# A nanobody against a DUF960 protein

The starting design is a nanobody (VHH) that sits across a helix and neighbouring strands of its target, a DUF960 domain-containing protein from Sporomusaceae. All structures and binding outcomes here are computed predictions, not measurements.

Target sequence: MFTSKWYATRGIATEVGLDIQLTLWSMIDKRKKIGIEVDYLQVFELSINSKDGISVQKVIHRQECPPAIATYFLPIIETPIEMTIWAMDSEEYCMMLLPEEY

Starting nanobody: QLQLVESGGGLVQAGGSLRLSCTASGFTGVMGWFRQGPGKEREFVASISSDGGYTNYADSVKGRFTISRDNAKNTLYLQMNSLKSEDTAVYYCAADDGIFGLLPDEPGLWDYWGKGTRVTVSS

A model of the two together, with the target as the first chain:
């Protein structure tokens, strides 16, 4: 799974910077590297973690089957955003999309 | 080729303080401290960005522990104050090349580990 060419929808291309997009794809690759079977649907919950006047991008990366969850902080992201993002494997290609674009 | 060596562990009374050090032999990106108590899984303690500008702590240690780094000395520190018996554990230094600045709190997502230093907090 997630071995085919990666694509993004118009919603992703307009609302999500390429730095964030590439980082989310790398999280799927890290999950594979540690030997967790990846589900066809990967869910990314993007939120802003604010502490002491510093805002940092937080990402919760989860899947249903097998259940897996990881939390990441991304201080290099200059402009954090809040949204839910999906990545779906369709065998011949992989797509990053917003849930409303499904 | 990256090697991490912890030091500074020992026996300390509850309420006391201890400072851990971790010397890295080479390039390091993001760094962190993890610990493993008796009969428990390894758990996140603290992490720090490559430039030291962002730190994150487990809720159980917030306000008592301080992570810092001195990049000129390739050394990571953990200042532990107000120690409690539940802080008794083997403490591990961890590092990752930090592509895109990722600071995960899951131990499986870190590539480089030290051998650990033992901290025992007596009551």
């Amino acid at each position: 799974m997630f071995t085919s060419k990666w694509y993004a929808t118009r919603g992703i291309a307009t609302e999500v910077g390429l730095d964030i997009q590439l980082t989310l794809w790398s999280m799927i690759d890290k999950r594979k590297k540690i030997g967790i079977e990846v589900d066809y649907l990967q869910v990314f919950e993007l939120s802003i973690n604010s502490k002491d006047g510093i805002s940092v991008q937080k990402v919760i990366h989860r899947q249903e089957c097998p259940p897996a969850i990881a939390t990441y902080f991304l201080p290099i992201i200059e402009t954090p955003i809040e949204m839910t993002i999906w990545a779906m494997d369709s065998e011949e290609y992989c797509m990053m999309l917003l849930p409303e674009e499904y | 080729q990256l090697q991490l060596v912890e030091s500074g562990g020992g026996l300390v009374q509850a309420g006391g303080s201890l400072r851990l050090s971790c010397t890295a032999s080479g390039f390091t990106g993001v760094m962190g401290w993890f610990r493993q108590g008796p009969g428990k899984e390894r758990e996140f303690v603290a992490s720090i960005s490559s430039d030291g500008g962002y730190t994150n702590y487990a809720d159980s240690v917030k306000g008592r522990f301080t992570i810092s780094r001195d990049n000129a000395k390739n050394t990571l520190y953990l200042q532990m104050n107000s120690l409690k018996s539940e802080d008794t554990a083997v403490y591990y230094c961890a590092a990752d090349d930090g592509i895109f600045g990722l600071l995960p709190d899951e131990p499986g997502l870190w590539d480089y580990w030290g051998k650990g230093t033992r901290v025992t907090v007596s009551s």

Numbering is sequential along each chain, with no antibody scheme applied. In the nanobody's long CDR3 loop, Phe100 rests on the target helix, Leu102 and Leu109 lie between helix and strand, and Leu103 and Asp105 form backbone hydrogen bonds with target Phe73 and Thr71. Nanobody Asp96 and Asp111 make salt bridges to target Lys30 and Lys33, while Tyr54 and Asn56, from CDR2, meet target Phe73. Each variant mutates the nanobody and is compared with the baseline, the best design so far.

1. What does L103F do? It ranks lower. Leu103 lies against target Phe73 and Pro75 while pairing with the Phe73 backbone, and the variant cannot be placed reliably. A rigid ring may be too bulky where the two backbones meet.

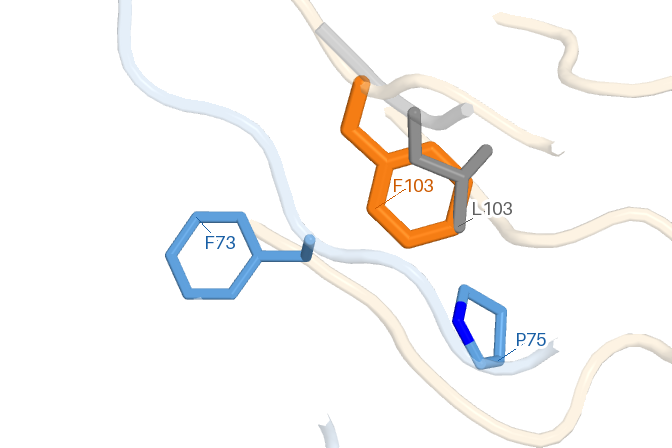
L103F beside target Phe73 and Pro75, with the old side chain gray, the new one orange and target residues blue. These views use one predicted model apiece and draw its polar contacts as dashes; the text counts only contacts that most of the models share.

2. How does N56S+L103W fare? It is predicted to diminish binding. Both original residues touch target Phe73, and the variant has no dependable binding geometry. Crowding at 103 would fit the phenylalanine result, though shortening Asn56 could also contribute.

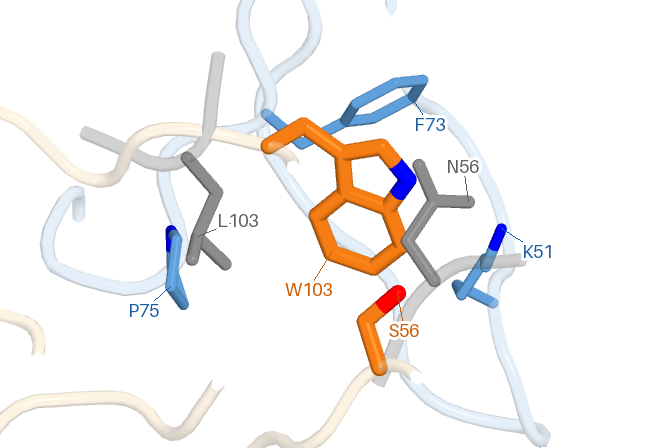
N56S+L103W with target Lys51, Phe73 and Pro75.

3. What follows from E106Y? The result is a predicted loss. Glu106 rests against target Ala70, whereas the variant's placement is uncertain. This spot may suit a flexible, charged side chain better than a broad ring.

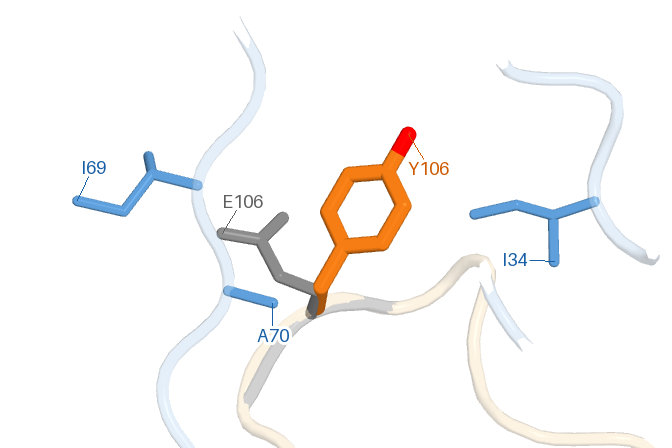
E106Y with target Ile34, Ile69 and Ala70.

4. Where does I99P rank? It ranks higher and becomes the baseline. Neither residue keeps a consistent contact with the target, so contacts do not explain the gain. Proline restricts the backbone and may help hold the loop in its binding shape.

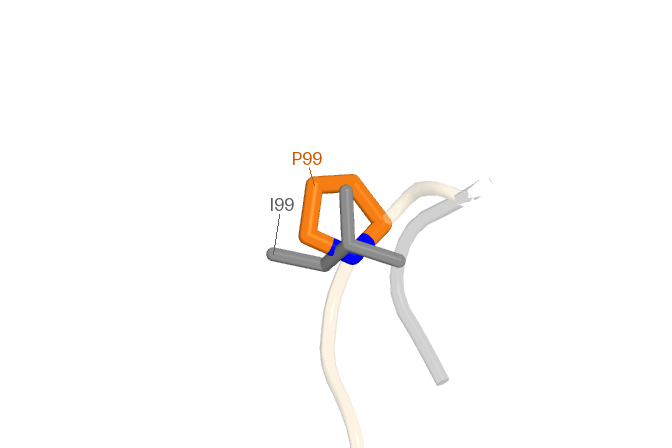
I99P, with no target residue near enough to be drawn.

5. What is the effect of T28S+G108P? The ranking is essentially unchanged, and the baseline stays. Neither threonine nor serine at 28 engages the target steadily, and Pro108 only grazes target Ile34, as glycine does.

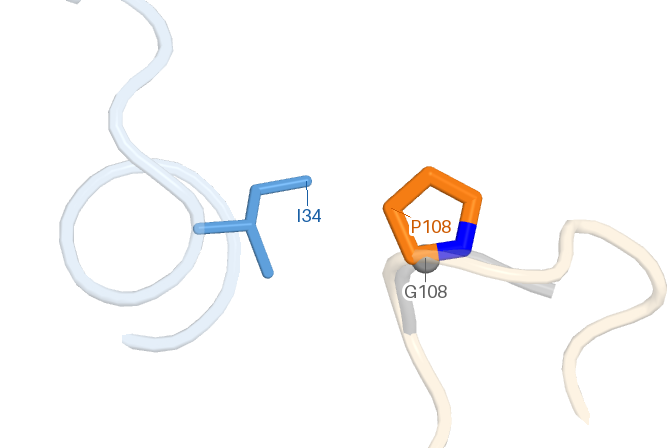
G108P beside target Ile34.

6. What happens with F100N? It brings a large predicted loss. Phe100 covers Leu22, Thr23 and Ser26 on the target helix, and the variant finds no convincing position. A small polar amide probably cannot replace the ring's broad nonpolar surface.

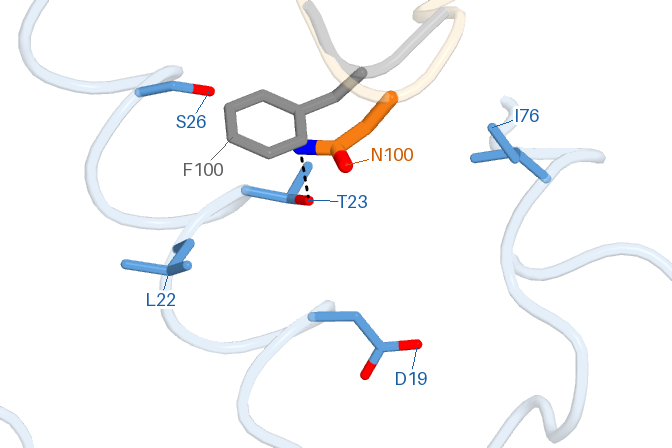
F100N with target Asp19, Leu22, Thr23, Ser26 and Ile76.

7. How does G108I compare? It is predicted to boost binding and is carried forward. Isoleucine settles against target Ile34, which glycine hardly reaches, and nanobody Leu102 gains contact with target Thr23. The likely benefit is hydrophobic packing that neither glycine nor proline supplies.

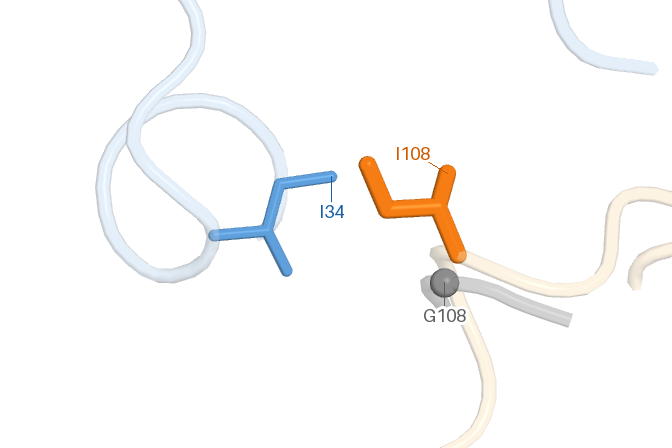
G108I beside target Ile34.

8. What comes of G101M+I108W? It ranks far lower. In the baseline, Gly101 brushes target Phe73 and Pro75 and Ile108 meets target Ile34, but the variant has no trustworthy pose. Both mutations add bulk, and either could crowd the interface or distort the loop.

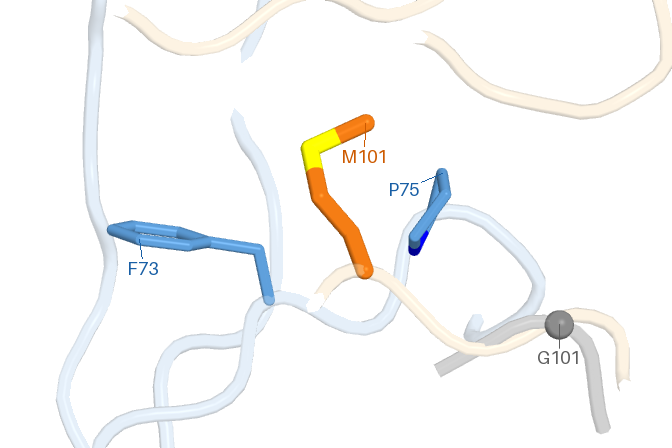
G101M laid onto the earlier design's pose, with target Phe73 and Pro75.

9. How does P104N perform? It is far inferior by the score. Asparagine still touches target Tyr72, but nanobody Asp105 loses its backbone bond to target Thr71, Glu106 leaves target Ala70, and Leu102 leaves target Thr23. Proline's rigidity seems to keep its neighbours aligned with the target.

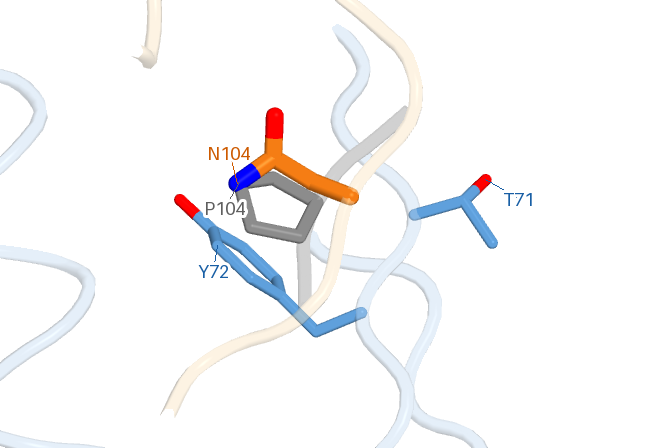
P104N with target Thr71 and Tyr72.

10. What does D105A bring? It gives a predicted gain and joins the baseline. Alanine keeps the backbone bond to target Thr71 and now also nestles against that residue. Nanobody Glu106 gains packing with Thr71 too, along with hydrogen bonds to its backbone and side chain. Removing a short, charged side chain that prefers water may let the loop sit closer to the strand.

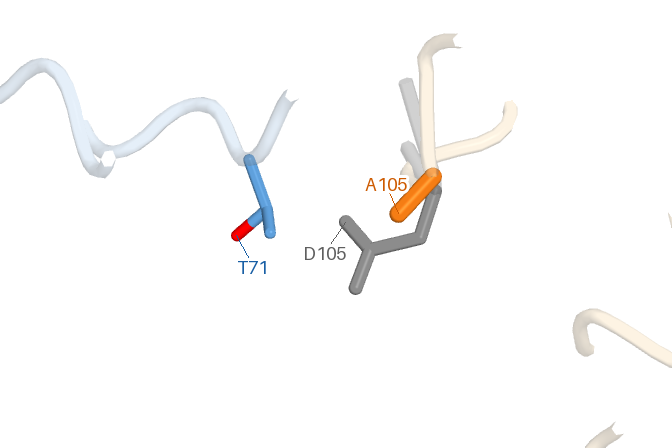
D105A beside target Thr71.

11. Where does A105Q+L109G land? It ranks higher, and both mutations are kept. Gln105 preserves alanine's contacts with target Thr71. Gly109 retains a backbone hydrogen bond to target Lys30 but gives up leucine's packing against Lys30, Ala70 and Tyr72. Nanobody Asn56 also loosens from target Phe73, and Asp111 loses a salt bridge, which in the baseline is to target Lys30. These contacts do not account for the gain, and neither mutation can be credited alone.

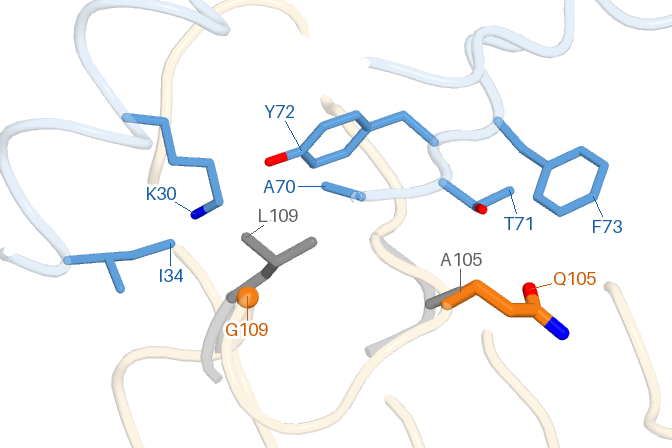
A105Q+L109G with target Lys30, Ile34, Ala70, Thr71, Tyr72 and Phe73.

12. What results from Y54L? It is predicted to diminish binding sharply. Leucine touches target Val56 and Pro75 just as tyrosine does. Elsewhere, nanobody Asn56 and Gln105 gain contact with target Phe73, and Phe100 with target Ile76. The contacts leave the loss unexplained, though a flat ring may fit this patch better than a branched chain.

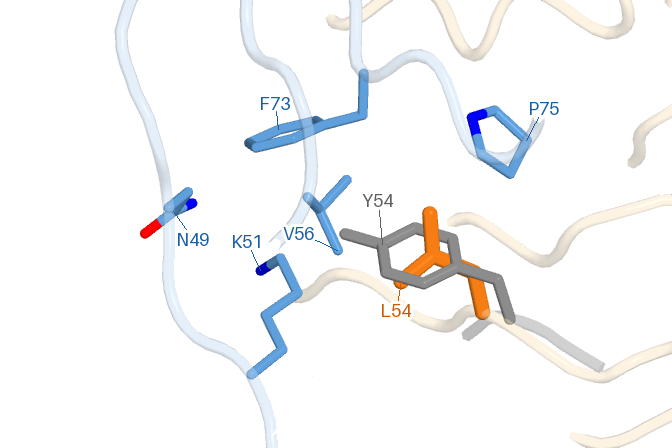
Y54L with target Asn49, Lys51, Val56, Phe73 and Pro75.

13. How does E106P turn out? It ranks far lower. Glu106 lies against target Ala70 and Thr71 and hydrogen-bonds to the latter, whereas the variant adopts a different pose, with Pro106 against target Leu18. Proline lacks the carboxylate and constrains the backbone, and either change could undo the pairing along the strand.

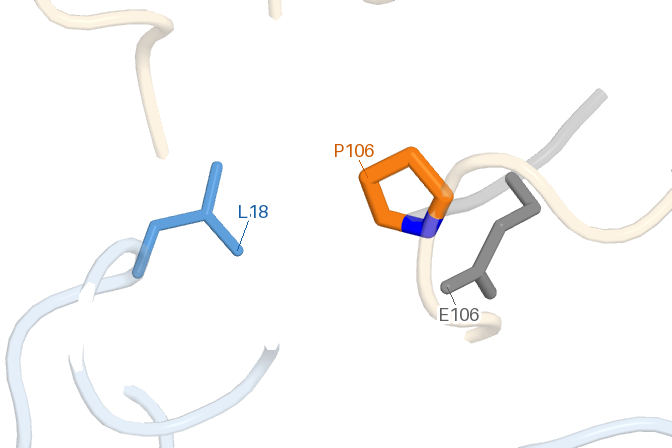
E106P with target Leu18, the old binder laid onto the new pose.

14. What does F100T change? It causes a steep predicted loss. Of phenylalanine's partners, target Leu22, Thr23 and Ser26, threonine keeps only Thr23. It appears too short to span this face of the helix.

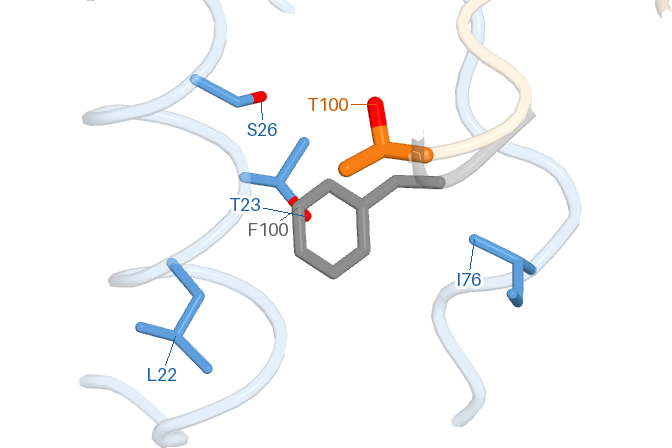
F100T with target Leu22, Thr23, Ser26 and Ile76.

15. How does D51N+F100V rank? It is far inferior by the score. Position 51 has no lasting target contact before or after, and Val100 reaches only target Thr23. D51N is not tested alone, but the asparagine and threonine results at 100 suggest that a side chain there needs size as well as hydrophobicity.

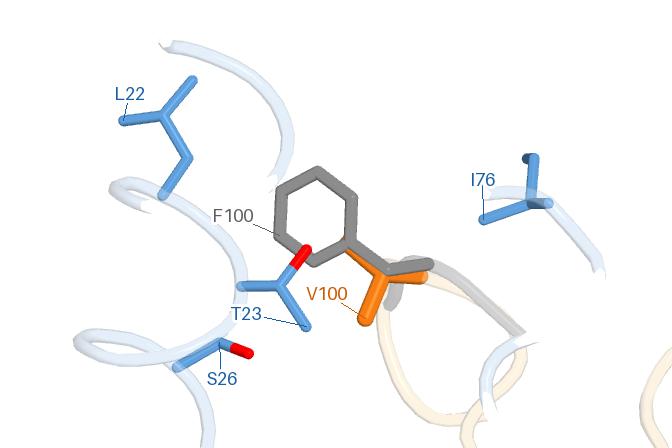
F100V with target Leu22, Thr23, Ser26 and Ile76.

16. What is the outcome of N56W? It is predicted to diminish binding greatly. Asn56 only skims target Lys51 and Phe73, while tryptophan presses against target Val56 and Phe73, and nanobody Gln105 also gains contact with Phe73. The added contacts do not explain the result, although accommodating so large a ring may strain the fit.

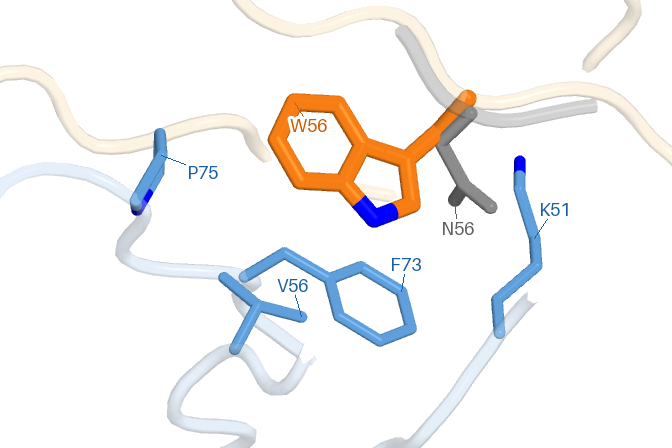
N56W with target Lys51, Val56, Phe73 and Pro75.

17. How does Y54F fare? It ranks about level, so the baseline keeps tyrosine. Phenylalanine retains target Val56 and Pro75, and both it and nanobody Asn56 gain contact with target Phe73. Taken with Y54L, this suggests that the aromatic ring matters more than the hydroxyl.

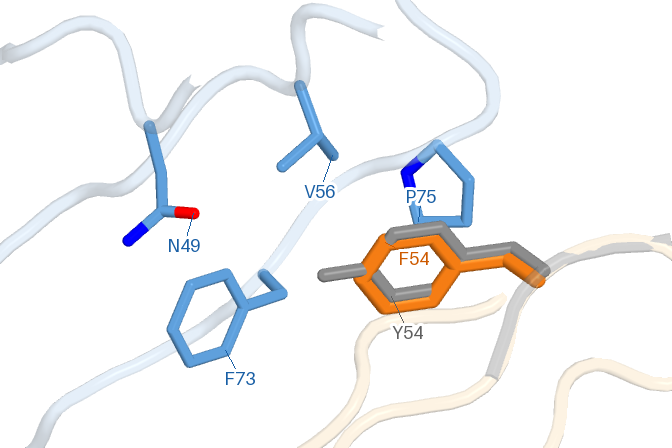
Y54F with target Asn49, Val56, Phe73 and Pro75.

The best design overall carries I99P+D105Q+G108I+L109G. It ranks far higher than the start, and its interface is predicted with confidence.

Final nanobody: QLQLVESGGGLVQAGGSLRLSCTASGFTGVMGWFRQGPGKEREFVASISSDGGYTNYADSVKGRFTISRDNAKNTLYLQMNSLKSEDTAVYYCAADDGPFGLLPQEPIGWDYWGKGTRVTVSS

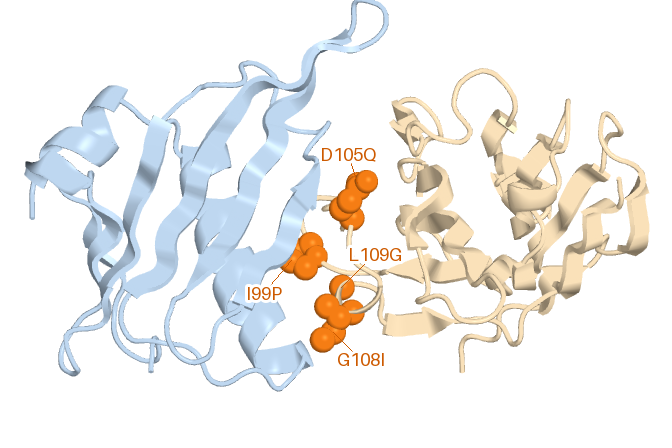
The final complex, with the target pale blue, the binder pale orange and side chains that differ from the start as orange spheres.

Against this target, the predictions favor a loop that pairs with the strand while covering the adjacent helix. On the helix, they favor a large hydrophobic residue like nanobody Phe100 over target Leu22, Thr23 and Ser26, and an aliphatic one like Ile108 against target Ile34. The best design also holds target Lys30 through the Asp96 salt bridge and the Gly109 backbone, and sets Leu102 among target Met27, Tyr72 and Leu74.

Along the strand, they favor backbone bonds from nanobody positions 103 and 105 to target Phe73 and Thr71, with leucine at 103, uncharged alanine or glutamine at 105, and glutamate at 106 for further bonds to Thr71. Prolines at 99 and 104 probably shape the loop, and position 54 prefers an aromatic ring over target Val56 and Pro75.

In the nanobody, the predictions disfavor small residues at 100, aromatics at 103, asparagine at 104, tyrosine or proline at 106, leucine at 54, tryptophan at 56, and enlarging 101 and 108 together.